# Editing a helical minibinder against an AraC/XylS-type domain

The site on this HTH araC/xylS-type domain-containing protein from Hyphomicrobiales posed a problem of mixed chemistry. Leucines, a methionine and a tyrosine lay among acidic and basic side chains, so a binder had to cover nonpolar surface while leaving the nearby charges either paired or in water.

Target sequence: MIELCESLMADLELSAGTAGKVREILLLNLMRPTSFDVVASRLHMTIRTLRRKLDQENTSFRKLGDELKMQVAIKYLRDTELPMDDIAHSLGFSEAAILRRALKRWTNTGPREFRGGRHSVRN

Starting minibinder, 71 residues: MRERFERVERRIARELRREFERRDPGDPRLRRRLEAGLHLLKVAGEEFLAAGRLEAAREFAREDLRFFRAQ

All structures and changes in binding described here were computed, and none was measured experimentally. In the starting model, binder helix 2 ran past target Asp86, Tyr76 and Leu27, while helix 3 covered target Leu28 and Met31. Each round was compared with the reference, meaning the best design up to that point.

## Round 1: Arg29→Asn

The Arg29→Asn variant was predicted to bind far less tightly than the reference. Binder Arg29, in helix 2, had no persistent target contact, yet the variant could not be placed reliably on the target. The contacts did not explain this, and arginine stayed.

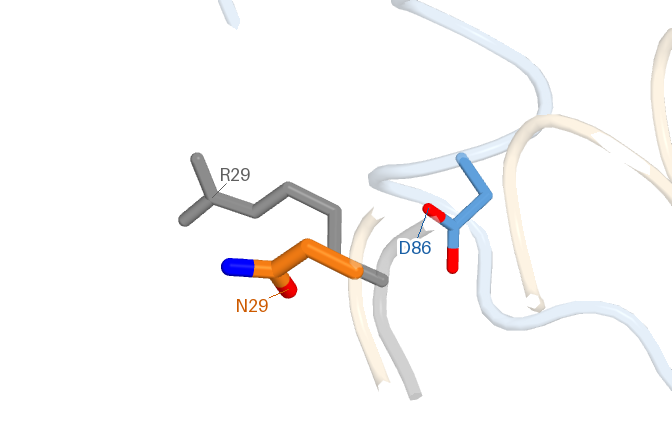
Arg29→Asn near target Asp86, with the old side chain in gray, the new one in orange and the target in blue. Only one of the repeated predictions is pictured each time, with dashes for its possible hydrogen bonds; some don't hold up in repeat predictions, and the text doesn't count them.

## Round 2: Arg32→Lys, Glu35→Tyr and Phe48→Val

Here Arg32→Lys, Glu35→Tyr and Phe48→Val were examined together in helix 2. Predicted binding was greatly diminished. Binder Arg32 had formed a salt bridge with target Asp86, Glu35 had rested on target Leu82, and Phe48 had covered target Leu27 and Leu28. The variant had no convincing binding mode and was dropped, with no single edit identifiable as the cause.

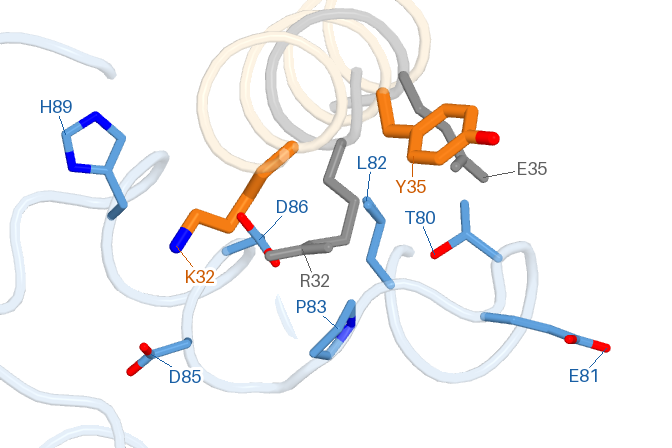
Arg32→Lys and Glu35→Tyr, laid onto the earlier design's pose near target Leu82, Pro83 and Asp86.

## Round 3: Arg58→Glu

Computationally, the binder carrying Arg58→Glu bound more favorably than the reference and replaced it. Neither side chain at this helix 3 position held a steady target contact. Elsewhere, binder Glu47 gained packing against target Leu12, and binder Phe48 and Ala51 against target Leu14. The charge reversal may have acted indirectly, by adjusting how the helices sat.

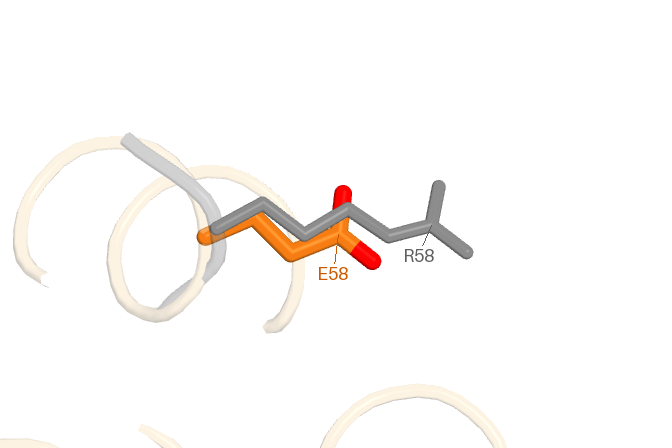
Arg58→Glu, with no target residue close enough to draw.

## Round 4: Arg32→Ala, Leu40→Lys and Phe67→Glu

The modelled complex with Arg32→Ala, Leu40→Lys and Phe67→Glu was much weaker than the reference. In helix 2, Arg32 had paired with target Asp86, and Leu40 had nestled among target Leu30, Met31 and Tyr76. In helix 3, Phe67 had met target Met31 and His89. Removing a salt bridge while putting charges against nonpolar surface plausibly explained why no reliable arrangement emerged, though the effects could not be separated. The set was discarded.

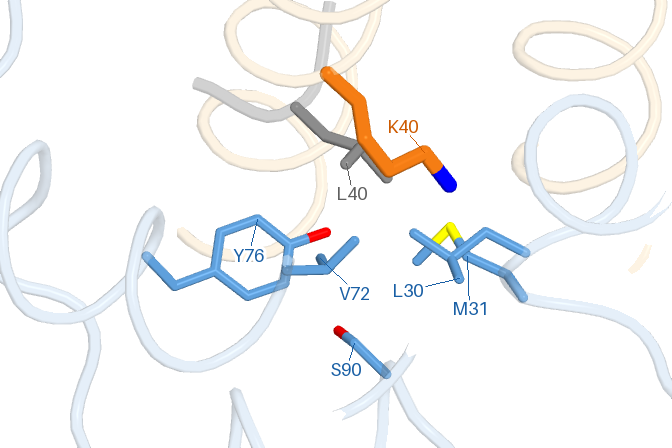
Leu40→Lys among target Leu30, Met31, Val72, Tyr76 and Ser90.

## Round 5: Glu35→Pro

This round examined Glu35→Pro, which sharply diminished predicted binding. Binder Glu35 had lain against target Leu82, whereas the proline variant found no well-defined position on the target. Proline lacks the amide hydrogen needed for helical hydrogen bonding and probably distorted helix 2. Glutamate was retained.

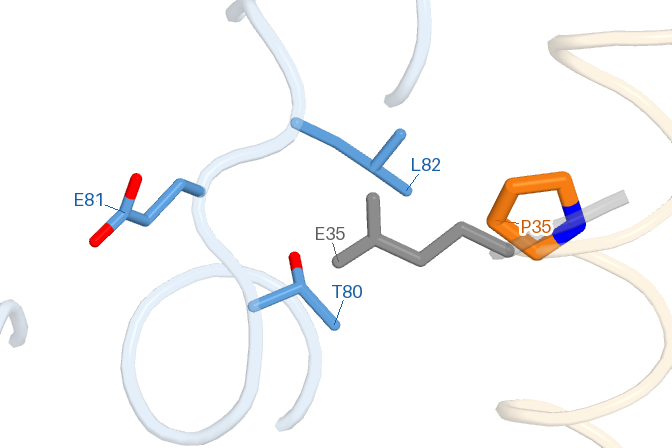
Glu35→Pro beside target Thr80, Glu81 and Leu82.

## Round 6: Leu40→Ala

In the calculation, the binder carrying Leu40→Ala bound less favorably than the reference. From helix 2, leucine had reached target Leu30, Met31 and Tyr76, but alanine only grazed Tyr76. A methyl group was apparently too short to fill this hydrophobic space, and leucine stayed.

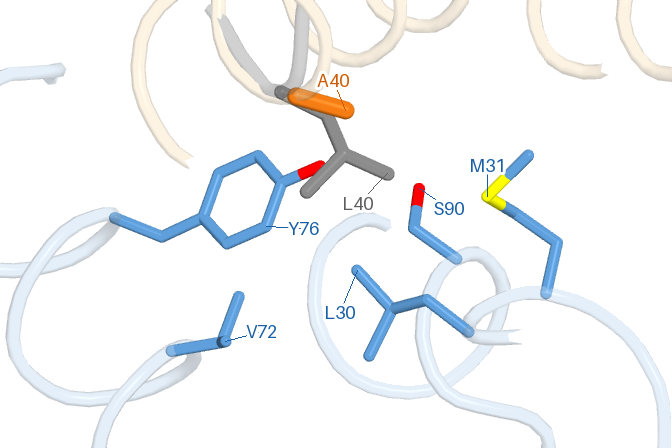
Leu40→Ala with target Leu30, Met31, Val72, Tyr76 and Ser90.

## Round 7: His39→Phe

The His39→Phe variant was predicted to bind more tightly than the reference, and the edit was carried forward. Histidine, in helix 2, had packed against target Tyr76, Asp79 and Thr80. Phenylalanine kept those partners and added target Lys75. Its somewhat larger, nonpolar ring likely suited a surface formed partly by the tyrosine ring and the lysine's aliphatic stem.

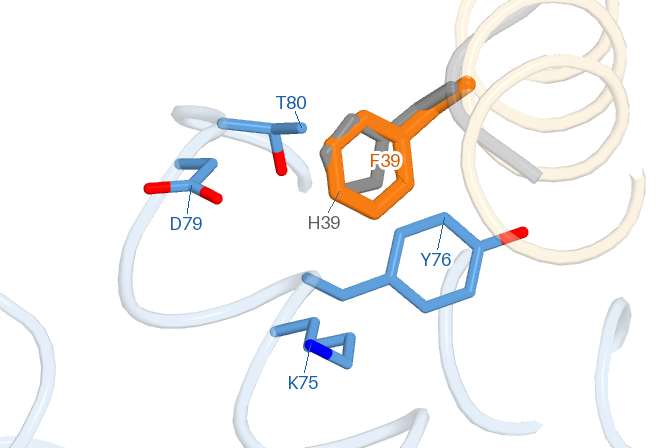
His39→Phe with target Lys75, Tyr76, Asp79 and Thr80.

## Round 8: Arg4→Glu, Ile12→Ala and Ala57→Phe

Here Arg4→Glu and Ile12→Ala in helix 1 were combined with Ala57→Phe in helix 3. Predicted binding was enhanced, and all three entered the reference. None of these positions steadily touched the target before or after. However, salt bridges appeared from binder Glu47 to target Arg23 and from binder Glu59 to target Arg42, while binder Ala44 lost contact with target Leu27. Altered charge or internal packing may have been responsible, but no edit could be credited alone.

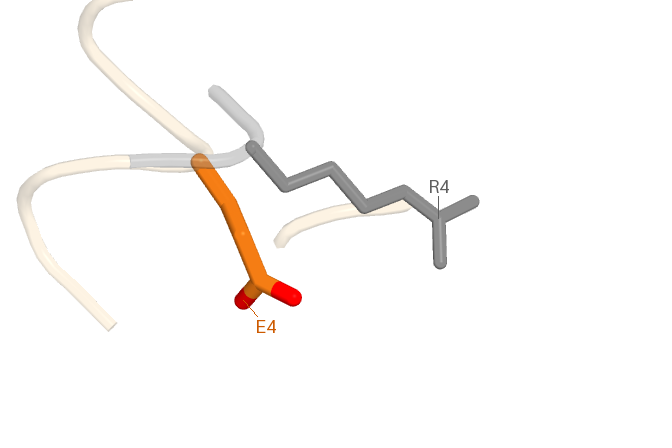
Arg4→Glu, with the old binder laid onto the new pose and no target residue near enough to draw.

## Round 9: Ala56→Phe

Computationally, the binder carrying Ala56→Phe bound comparably to the reference. Alanine, in helix 3, had brushed target Glu24 and Leu28, and phenylalanine settled against Glu24. A ring laid on a charged side chain presumably offered little hydrophobic benefit. The edit was not kept.

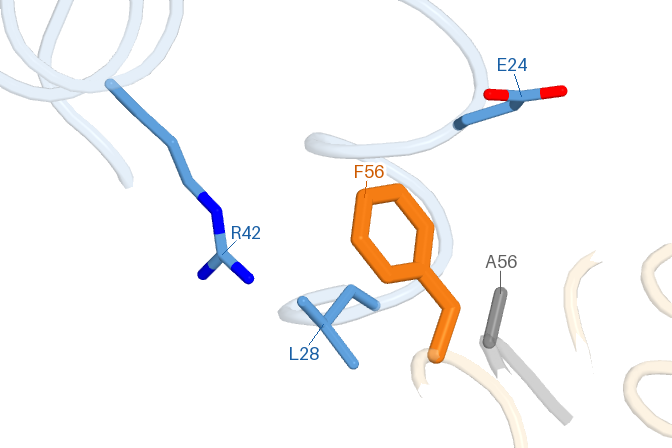
Ala56→Phe near target Glu24, Leu28 and Arg42.

## Round 10: Phe39→Trp

The complex with the Phe39→Trp variant was predicted to be far weaker than the reference. Tryptophan still met target Tyr76, Asp79 and Thr80 but lost Lys75, the contact histidine had also lacked. The bulkier indole probably could not sit as the phenyl ring did, suggesting that shape mattered beyond aromatic character. Phenylalanine remained.

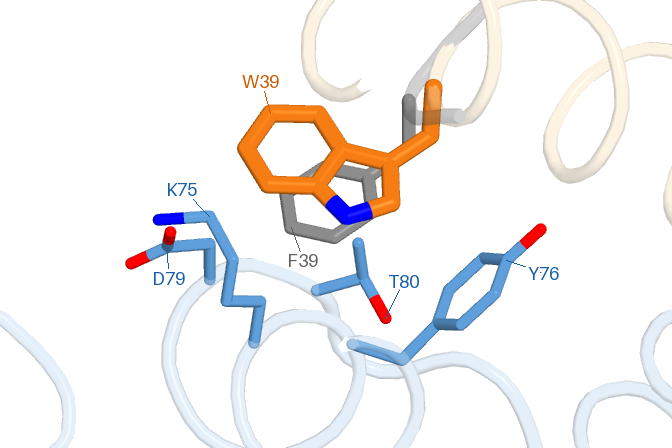
Phe39→Trp beside target Lys75, Tyr76, Asp79 and Thr80.

## Round 11: Phe48→Lys

When Phe48→Lys was examined, computed binding fell steeply. Near the end of helix 2, phenylalanine had covered target Glu24, Leu27 and Leu28, all of which lysine merely skimmed. Lysine formed no salt bridge with the glutamate, and its flexible, charged chain seemed a poor cover for the leucines. The edit was rejected.

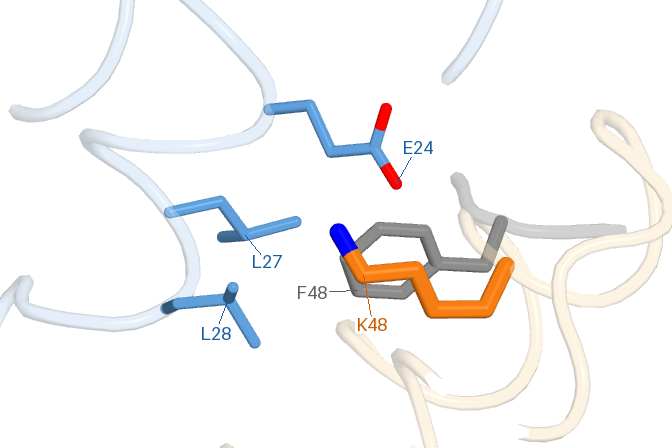
Phe48→Lys with target Glu24, Leu27 and Leu28.

## Round 12: Phe67→Pro

As modelled, the binder carrying Phe67→Pro bound unfavorably compared with the reference and was set aside. Phenylalanine had spanned target Met31 and His89, while proline made only glancing contact with Met31. Binder Leu40 also lost target Tyr76, binder Phe60 lost target Met31, and binder Gln71 lost its hydrogen bond to target His89. These scattered losses suggested that proline disturbed the seating of helix 3 as well as removing a ring.

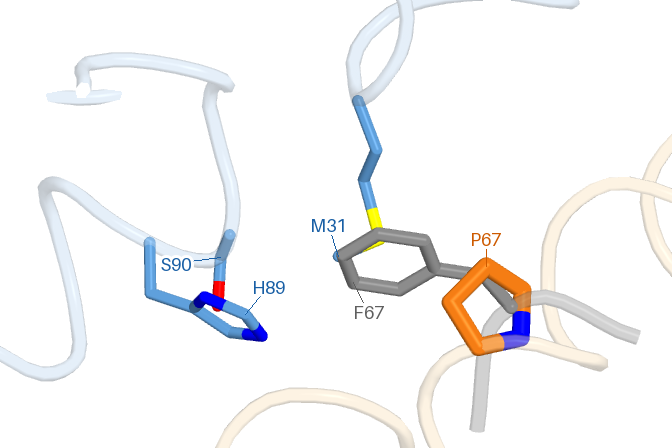
Phe67→Pro near target Met31, His89 and Ser90.

## Round 13: Phe60→Trp

The Phe60→Trp variant was predicted to bind much less tightly than the reference. Tryptophan preserved this helix 3 position's packing against target Leu28 and Met31 and added a hydrogen bond to the backbone of target Leu27. However, binder Glu59 lost its salt bridge with target Arg42. Accommodating the larger ring may have cost more than the new bond returned, although the contacts only partly explained so large a drop. Phenylalanine stayed.

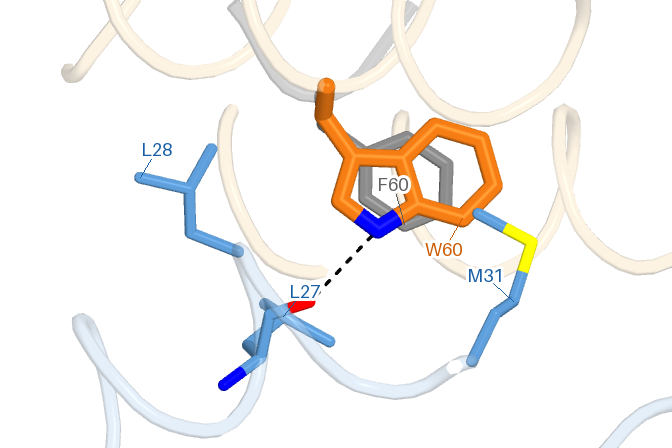
Phe60→Trp with target Leu27, Leu28 and Met31.

## Round 14: Glu59→Phe

Here Glu59→Phe was examined in helix 3, and predicted binding was essentially unaffected. Glutamate had touched target Leu28 and paired with Arg42, whereas phenylalanine met target Ile2, Leu4 and Leu8. Binder Arg53 gained a hydrogen bond to the backbone of target Leu8, but binder Glu55 came near the similarly charged target Asp11. Gains and losses perhaps cancelled, and the reference stood.

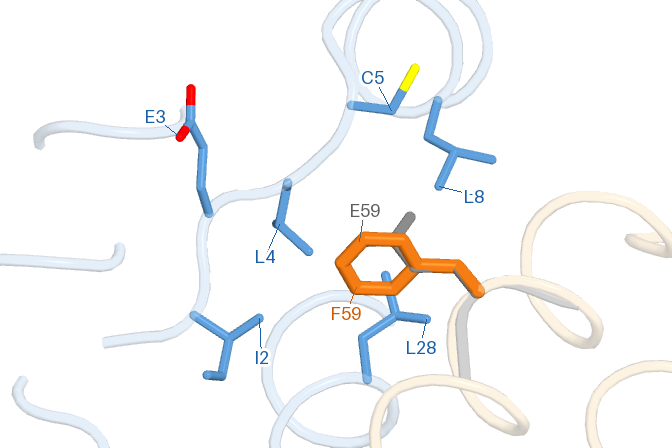
Glu59→Phe near target Ile2, Leu4, Leu8 and Leu28, with the old binder laid onto the new pose.

## Round 15: Asp27→Ser

Computationally, the binder carrying Asp27→Ser bound about as well as the reference. Neither residue at this binder loop position made lasting contact with the target, consistent with a neutral exchange of small polar side chains. Aspartate was kept.

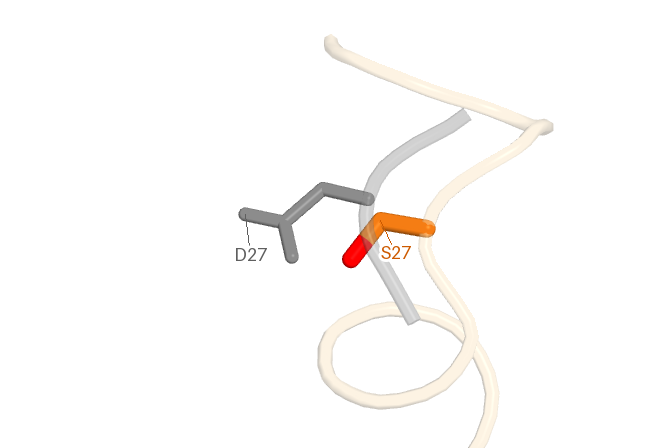
Asp27→Ser, with no target residue within drawing range.

## Round 16: Glu35→Asp, Phe39→Ile and Gln71→Glu

The variant combining Glu35→Asp, Phe39→Ile and Gln71→Glu was predicted to bind far less tightly than the reference. Binder Glu35 had contacted target Leu82, Phe39 had occupied the patch around target Tyr76, and the terminal Gln71 had hydrogen-bonded to target His89. No dependable docking remained, and the set was dropped. Losing the ring at position 39 was a plausible cause, but it was not isolated from the other edits.

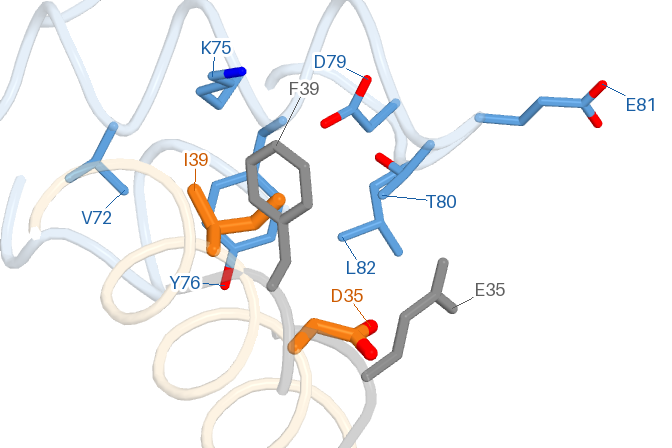
Phe39→Ile and Glu35→Asp near target Lys75, Tyr76, Thr80 and Leu82.

## Round 17: Arg33→Lys

This round examined Arg33→Lys, which left computed binding about the same. Arginine, in helix 2, had formed a salt bridge with target Asp86 and leaned on target His89, while lysine scarcely reached either. Those contacts apparently contributed little, perhaps because binder Arg32 also paired with Asp86. The reference was unchanged.

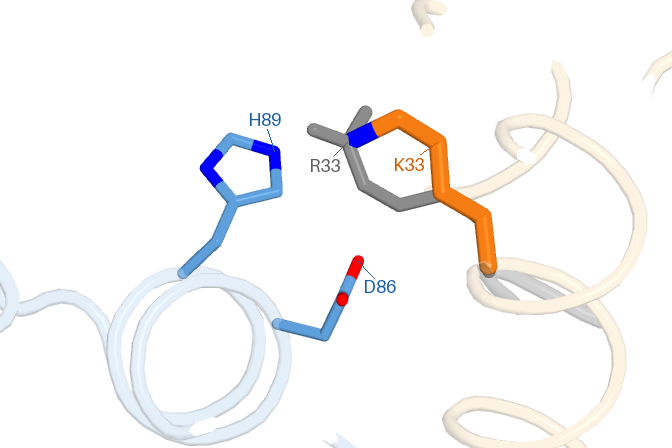
Arg33→Lys beside target Asp86 and His89.

## Round 18: Arg33→Gln, Phe39→Trp and Phe48→Leu

In the calculation, the binder carrying Arg33→Gln, Phe39→Trp and Phe48→Leu bound far less favorably than the reference and was discarded. Glutamine lost the salt bridge with target Asp86, tryptophan again missed target Lys75, and leucine kept target Leu27 but gave up Glu24 and Leu28. Phe39→Trp alone had caused a large predicted loss and may have sufficed here, leaving the cost of the other edits unknown.

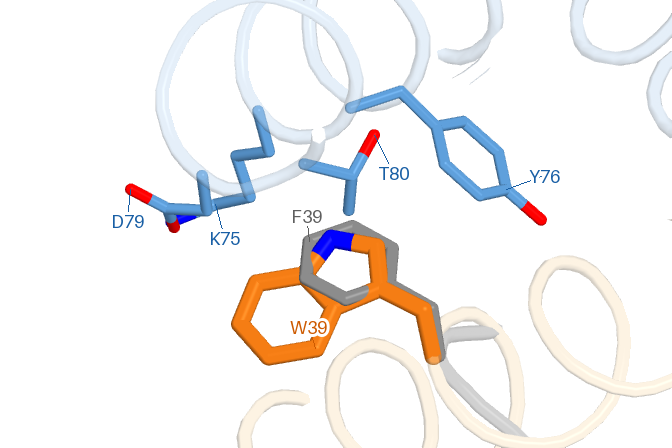
Phe39→Trp with target Lys75, Tyr76, Asp79 and Thr80.

## The design with Arg4→Glu, Ile12→Ala, His39→Phe, Ala57→Phe and Arg58→Glu

The best design overall emerged in round 8 and included the edits kept from rounds 3 and 7. It was predicted to bind far better than the start, with a confidently modelled interface.

Final sequence: MREEFERVERRAARELRREFERRDPGDPRLRRRLEAGLFLLKVAGEEFLAAGRLEAFEEFAREDLRFFRAQ

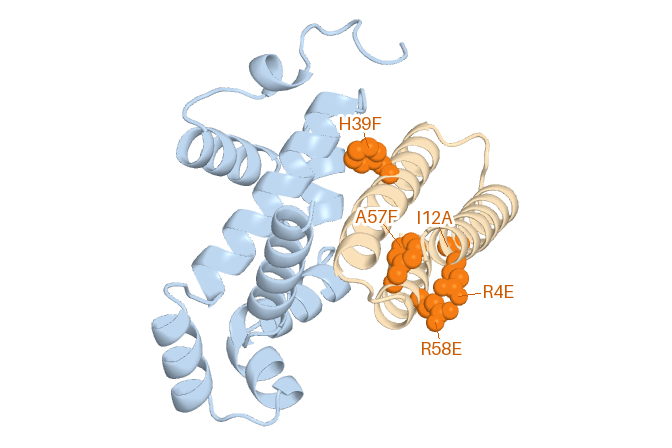
The whole final complex, with the target in pale blue, the binder in pale orange and side chains that differ from the start as orange spheres.

## What this target wanted from a binder

The predictions favored closely fitted hydrophobic side chains on helices 2 and 3. In helix 2, these were phenylalanine at 39 against target Lys75 and Tyr76, leucine at 40 against target Tyr76, and phenylalanine at 48 over target Leu27 and Leu28. In helix 3, they were phenylalanines at 60 and 67 around target Met31.

Complementary charges bordered this core in the favored model. Binder Arg32, Arg33 and Arg53 paired with target Asp86 or Glu24, while binder Glu47, Glu59 and Glu63 met target Arg23, Arg42 and Arg32, respectively. Positions 33 and 59 tolerated lysine and phenylalanine, respectively, so not every salt bridge appeared essential. Residues outside the interface also mattered, with Arg29 preferred over asparagine and Glu58 over arginine.

The predictions argued against proline in the contacting helices, against shrinking Leu40 or putting a charge in place of Phe48, and against tryptophan at 39 or 60, where phenylalanine appeared to be the better fit.